# Antibody Fv changes against bacteriophage lambda replication protein O

The target is a bacteriophage lambda replication protein O N-terminal domain-containing protein, with the sequence: MDKLRILKEFERLAFGDTLETDEIRLYLLLLAYCREAKGGEITYRTVKDALGEGFSPARFKQACLRLSSNNLIKVVSPPLNRITVGDFSLVYRIFPYAKKQR

The starting Fv is: VH: EVQLQESGPGLVQPSQSLSITCTVSGFSLTSFAVHWVRQSPGKGLEWLGVILKGGGTNYNAAFISRLSISKDNSKSQVFFKMNSLQTNDTAIYFCVRLRTKKSDDAYWGQGTLVTVSA VL: DVLMTQTPLSLPVSLGDQASISCRSSQTLQNHKGNNYLEWYLQKPGQSPKLLIYKASNRASGVPDRFSGSGSGTDFTLKISRVEAADLGVYYCFQTFFKPGTFGGGTKLEIK

The predicted pose of the binder on its target:
Amino acid sequence: MDKLRILKEFERLAFGDTLETDEIRLYLLLLAYCREAKGGEITYRTVKDALGEGFSPARFKQACLRLSSNNLIKVVSPPLNRITVGDFSLVYRIFPYAKKQR
Amino acid sequence: EVQLQESGPGLVQPSQSLSITCTVSGFSLTSFAVHWVRQSPGKGLEWLGVILKGGGTNYNAAFISRLSISKDNSKSQVFFKMNSLQTNDTAIYFCVRLRTKKSDDAYWGQGTLVTVSA
Amino acid sequence: DVLMTQTPLSLPVSLGDQASISCRSSQTLQNHKGNNYLEWYLQKPGQSPKLLIYKASNRASGVPDRFSGSGSGTDFTLKISRVEAADLGVYYCFQTFFKPGTFGGGTKLEIK
């Protein structure tokens, strides 16, 4: 149920104003692969198979950087500055986008 | 015509809280995000945070522990609250409708000066 | 945070001169489609900043064509082909690609 709540918050609050297609697609994929503890692991090959052959390591890195800058993910491994080729697994945490108004 | 106007206290003592109200006209808060920016002698222009059209917020990490942004869509008002002010928080505070894909312009309030003095 | 470095800090000119202002970012601001998320603002004395340029080279509404923006990636330039008195003030670059959005330190355009 945490995933559905996170998805609903993302759709209502962040979609369309802050993030581009690459960030939106990657975030949704990472949400699908995360565990109940709000963390996950996904191979870059799985990312490329899901998002298309044009989702190069450079586009992946940029999307991760932008998602991290928005506090939507935290990359546990590998360090993003060390991604140069498409043979790696991403270990990550994922976060909801919004603070609710009280 | 799009307008934003800040209303704040002017003078705040150290350790106290700052509350600023931004009143908007010419657009709906359900259609556009409102950002907060300050301008200080020490750090120039700094982006502080945003409240999105759906009500979600995002904050500059440097301010997240003491900043809260909320709104009332029906009153066309955005509320900025920052706790634990220090003298280096002395700045002009702006509410801003930044450029989006929907527009080729940005709209800033006139700004409100907040002085933090012991 | 992305560091935005503007040069020069002060730019004295005569009316009618060309002026050129540089902005450099510590990270590329260009996405895979070639869009550069860089804006230029002018703040006149006693006023709020006003948008001049967005996406590095597009003029905002009502901005005269003597203002032009160029550059990509990490290096950006604002040019004013014939400076007028109304152009005096402080120019800021602002990046919107990473959060937090960050401003340059400003370039003061002034009459010598």

All structures and binding effects here are computed, and none is measured. Numbering is sequential along each chain, rather than by an antibody scheme.

At the starting site, light-chain CDR-L3 lies against the helical target residues Q62, L65, R66, S69 and N70, while CDR-L1 reaches target E20, D22, R59 and Q62. Heavy-chain CDR-H2 touches target N70 and Y97, and CDR-H3 pairs with target E20. Each mutant is compared with the working design, the best so far.

1. With heavy-chain G to N at position 55 and G to D at 56, plus light-chain F to W at 97, the binder is predicted to underperform the working design. Light-chain F97 packs against target Q62 and R66, where tryptophan may be too bulky, but the mutant has no reliable pose to confirm this.

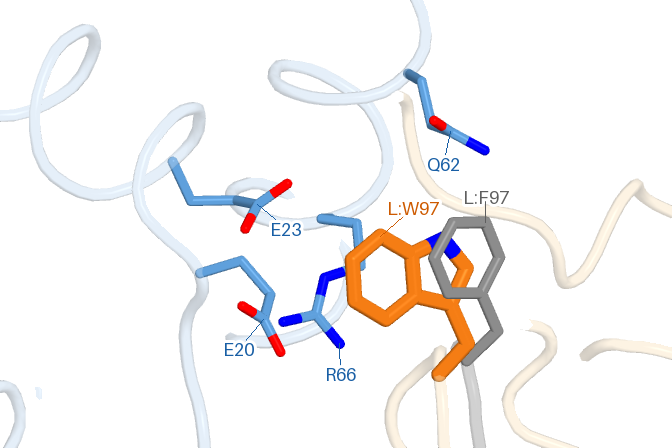
Light-chain F to W at 97 near target E20, E23, Q62 and R66, with the old side chain gray, the new one orange and target residues blue. Throughout, dashed lines are the polar contacts of just the one model drawn; the text counts only contacts that most of the models share.

2. The combination of heavy-chain Y to A at position 59 and K to R at 101 with light-chain F to L at 97 is predicted to be highly detrimental to binding. Arginine keeps the charge with which heavy-chain K101 pairs with target E20, while the other changes remove aromatic rings. The mutant's contacts are unresolved.

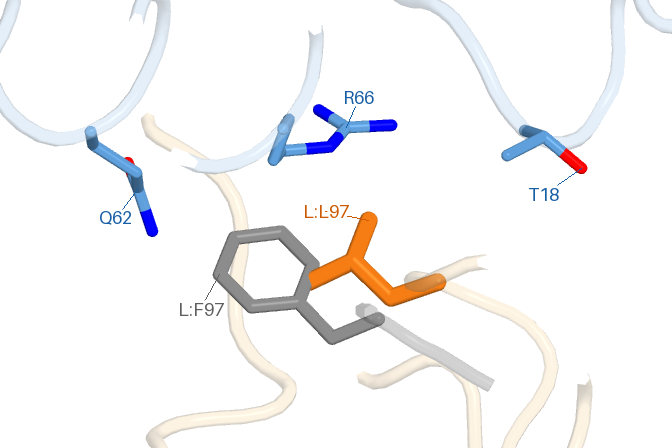
Light-chain F to L at 97, with target T18, Q62 and R66.

3. Introducing heavy-chain G to L at position 54 and T to L at 57 with light-chain F to E at 97 greatly impairs predicted binding. Glutamate might complement target R66, but it gives up the ring that packs there. No dependable pose is available to test either effect.

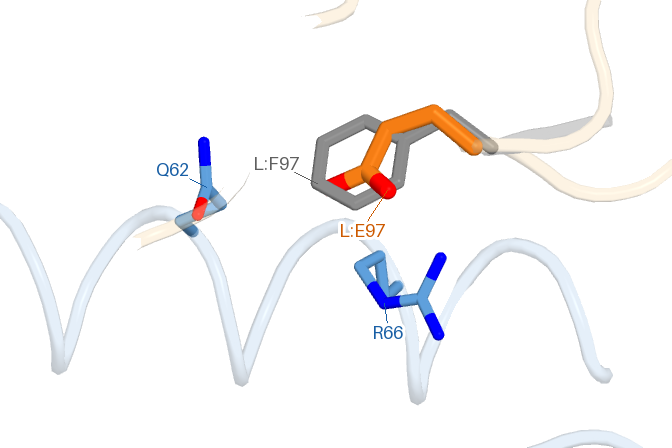
Light-chain F to E at 97, overlaid on the earlier pose, with target Q62 and R66.

4. The mutant with heavy-chain G to R at position 54 and G to Y at 56, plus light-chain F to I at 97, is expected to bind about as strongly as the working design. Heavy-chain Y56 packs on target L13, Y97, A98 and K99, while R54 only grazes target R12. Light-chain I97 keeps its contacts with target R66 but loses Q62, and light-chain K99 loses its hydrogen bond to target N70. Gains and losses may cancel.

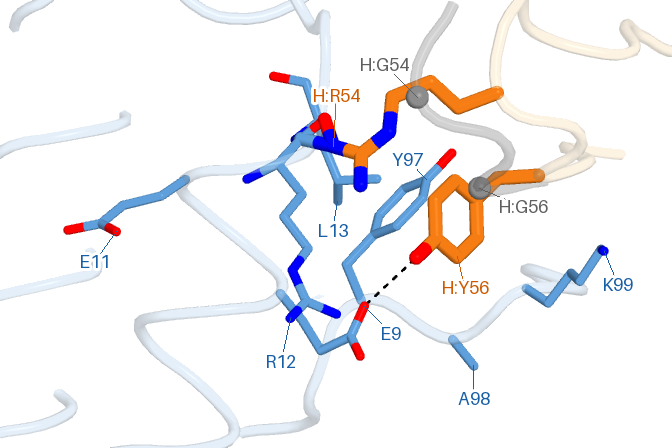
Heavy-chain G to Y at 56 and G to R at 54, with target E9, E11, R12, L13, Y97, A98 and K99.

5. Given heavy-chain N to Y at position 58 and K to H at 101, plus light-chain Q to Y at 30, the binder falls below the working design in prediction. The changes replace an amide that bonds to the target N70 backbone and a lysine paired with target E20. Histidine, mostly uncharged, may be a poor substitute, although the new pose is uncertain.

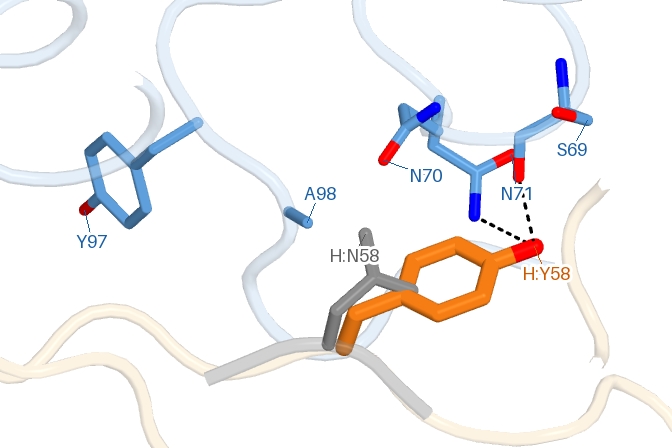
Heavy-chain N to Y at 58, with target S69, N70, N71, Y97 and A98.

6. Heavy-chain G to Y at position 54, with light-chain N to M at 31 and F to L at 98, is computed to be detrimental. Light-chain F98 rests on target L65 and R66, and leucine may cover them less well. The mutant cannot be placed reliably, so this remains an inference.

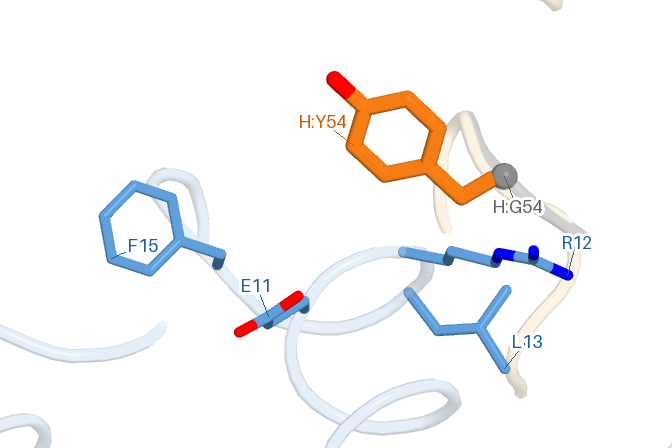
Heavy-chain G to Y at 54, overlaid on the earlier pose, with target E11, R12, L13 and F15.

7. Together, heavy-chain L to F at position 52 and G to R at 56 and light-chain K to S at 99 impair modelled binding. Serine may be too short to reproduce the contacts of light-chain K99 with target S69 and N70, and heavy-chain 52 gains bulk beside target Y97. No trustworthy pose emerges.

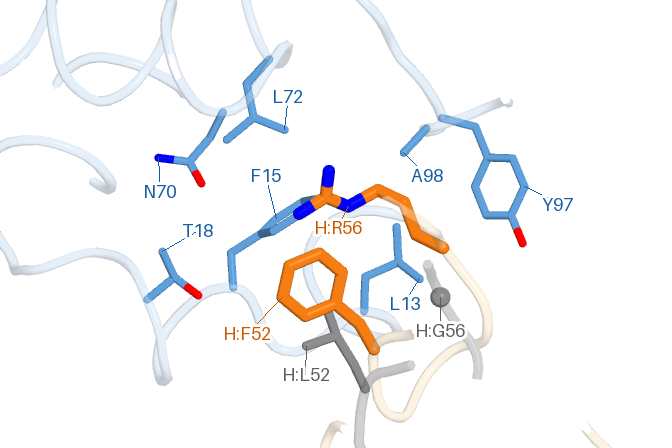
Heavy-chain G to R at 56 and L to F at 52, with target L13, F15, T18, N70, L72, Y97 and A98.

8. The mutant with heavy-chain T to Q at position 57, plus light-chain H to V at 32 and K to Y at 99, probably binds less strongly, according to the prediction. Valine cannot make the hydrogen bonds that light-chain H32 forms with target D22 and R59. An uncertain pose leaves the other changes unexplained.

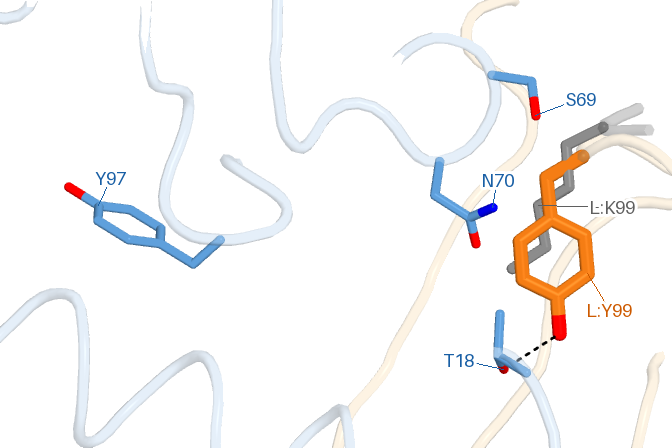
Light-chain K to Y at 99, with target T18, S69, N70 and Y97.

9. With heavy-chain G to K at position 55 and N to L at 58, plus light-chain N to D at 31, the binder is predicted to trail the working design. Leucine lacks the amide with which heavy-chain N58 bonds to the target N70 backbone. That loss may contribute, but the new contacts are undetermined.

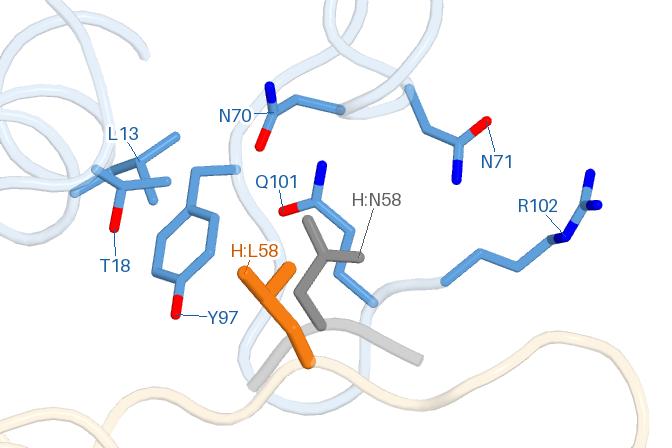
Heavy-chain N to L at 58, with target L13, T18, N70, N71, Y97, Q101 and R102.

10. Combining heavy-chain G to V at position 54 and Y to D at 59 with light-chain F to D at 98 is strongly detrimental to predicted binding. A short, charged aspartate at light-chain 98 plausibly suits hydrophobic target L65 poorly, despite the nearby R66. No firm pose supports a fuller account.

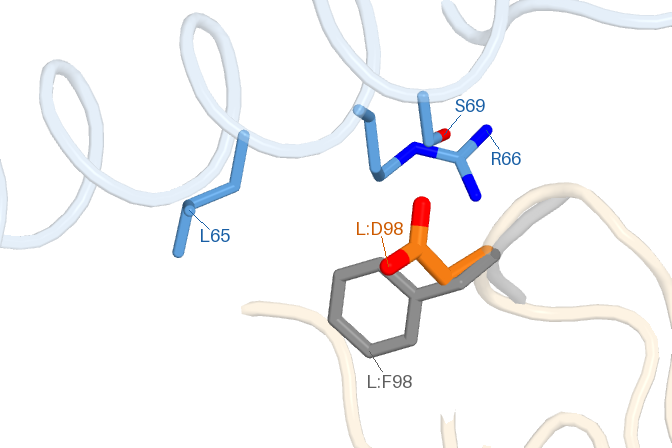
Light-chain F to D at 98, overlaid on the earlier pose, with target L65, R66 and S69.

11. Heavy-chain G to S at position 56, with light-chain T to I at 28 and F to I at 97, sharply impairs computed binding and leaves the pose unsettled. The same light-chain I97 is tolerated in mutant 4, perhaps because heavy-chain Y56 supplies compensating packing there.

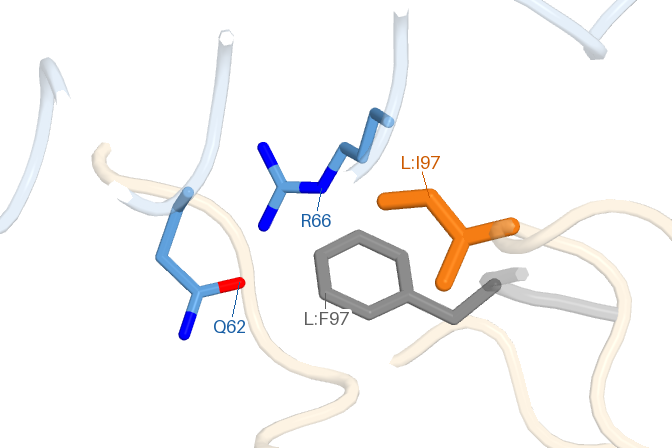
Light-chain F to I at 97, with target Q62 and R66.

12. The mutant with heavy-chain T to L at position 57 and K to Y at 102, plus light-chain K to Y at 99, is predicted to bind far more strongly and becomes the working design. Light-chain Y99 keeps the backbone bond to target S69 and the packing on S69 and N70, and trades a hydrogen bond to N70 for packing on T18. Heavy-chain L57 now packs on target Q101, while Y102 makes no stable contact.

Nearby, heavy-chain L52 moves from target Y97 to F15, and heavy-chain K53 gains contact with target A14 and a salt bridge to D17. The benefit belongs to the combination, since heavy-chain L57 and light-chain Y99 each appear in a poorer mutant (3 and 8).

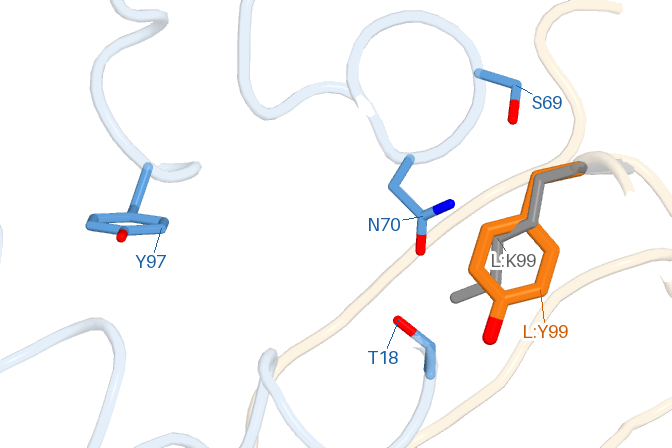
Light-chain K to Y at 99, with target T18, S69, N70 and Y97.

13. With heavy-chain G to A at position 54 and Y to H at 59, plus light-chain Y to L at 99, the binder is predicted to fall far short of the working design. The pose shifts. Light-chain L99 touches target F15 and S69 but loses T18, N70 and the backbone bond to S69. Heavy-chain L52 returns to target Y97, and heavy-chain K53 loses its salt bridge to target D17. The tyrosine ring at light-chain 99 may help hold the newer arrangement.

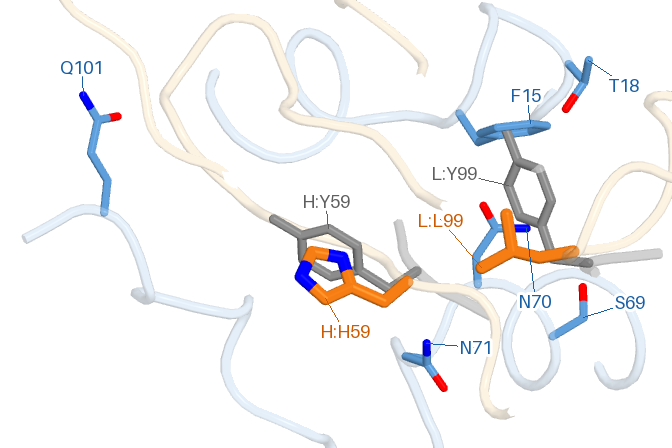
Light-chain Y to L at 99 and heavy-chain Y to H at 59, with target F15, T18, S69, N70, N71 and Q101.

14. Heavy-chain T to S at position 100, with light-chain T to L at 28 and Y to K at 37, is predicted to be highly beneficial, and all three changes join the working design. Light-chain K37 replaces the tyrosine's hydrogen bond and packing on target E20 with a salt bridge. Heavy-chain K101 now pairs with target D17, and heavy-chain Y102 hydrogen-bonds to the same residue. The heavy-chain L67 backbone also bonds to target K100. Heavy-chain S100 makes no stable contact and light-chain L28 only brushes target Q62. Better charge pairing is a plausible cause, though no change is isolated.

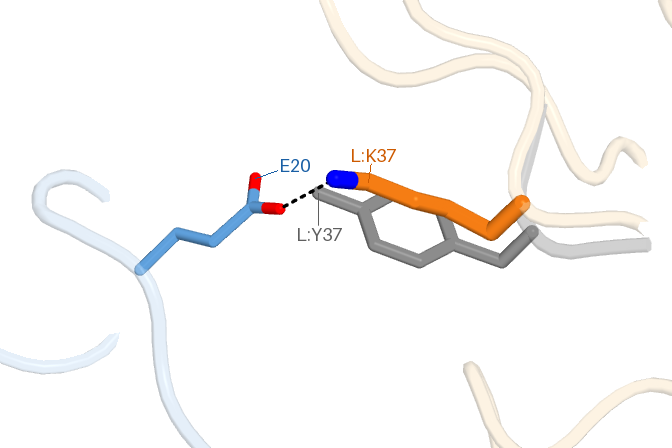
Light-chain Y to K at 37, with target E20.

15. Introducing heavy-chain L to Y at position 52 and K to R at 101 with light-chain Y to E at 99 severely impairs predicted binding. Tyrosine may crowd target F15 and T18, where heavy-chain L52 sits, and glutamate removes the ring beside target T18 while adding negative charge near an acidic patch. The pose is too uncertain to separate these effects.

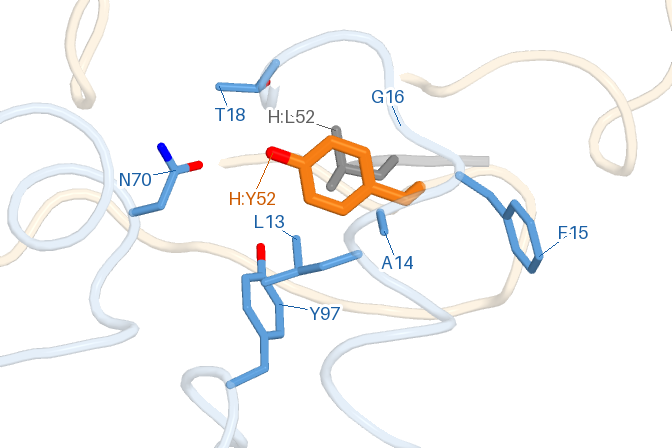
Heavy-chain L to Y at 52, with target L13, A14, F15, G16, T18, N70 and Y97.

16. The mutant with heavy-chain Y to G at position 102, plus light-chain H to F at 32 and Y to K at 99, is expected to bind far less strongly. Heavy-chain 102 and its neighbor K101 both lose target D17. Light-chain F32 packs on target D22 and R59 but cannot hydrogen-bond to them, and light-chain K99 retains only target S69. The loss probably reflects weakening at several points.

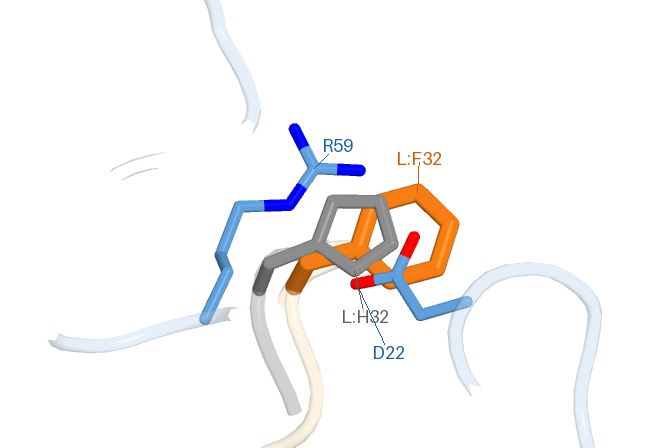
Light-chain H to F at 32, with target D22 and R59.

Mutant 14 is the best design overall, with a confidently modelled interface and far better predicted binding than the start. It carries heavy-chain L57, S100 and Y102 and light-chain L28, K37 and Y99: VH: EVQLQESGPGLVQPSQSLSITCTVSGFSLTSFAVHWVRQSPGKGLEWLGVILKGGGLNYNAAFISRLSISKDNSKSQVFFKMNSLQTNDTAIYFCVRLRSKYSDDAYWGQGTLVTVSA VL: DVLMTQTPLSLPVSLGDQASISCRSSQLLQNHKGNNKLEWYLQKPGQSPKLLIYKASNRASGVPDRFSGSGSGTDFTLKISRVEAADLGVYYCFQTFFYPGTFGGGTKLEIK

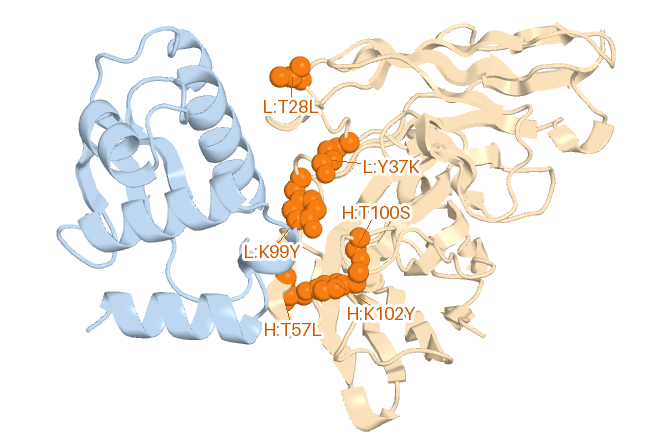
The final complex, with the target pale blue, the binder pale orange and side chains that differ from the start as orange spheres.

The predictions favor positive charge and hydrogen-bond donors facing the target's acidic residues. Heavy-chain K53, K101 and Y102 surround target D17, light-chain K37 and N31 engage target E20, and light-chain H32 bonds to target D22 and R59. They also favor aromatic rings at light-chain 97, 98 and 99, covering target Q62, L65, R66, S69, N70 and T18, although isoleucine at 97 is tolerated in one combination. Heavy-chain L52 supplies compact hydrophobic packing on target F15 and T18, and heavy-chain N58 an amide for the target N70 backbone.

The predictions disfavor combinations that put acidic residues at light-chain 97 to 99, remove hydrogen bonding at light-chain 32 or heavy-chain 58, or replace heavy-chain K101, even with arginine. No mutant that replaces a glycine at heavy-chain 54 to 56 improves on the working design. Because every mutant carries three changes, these preferences at single positions remain inferences.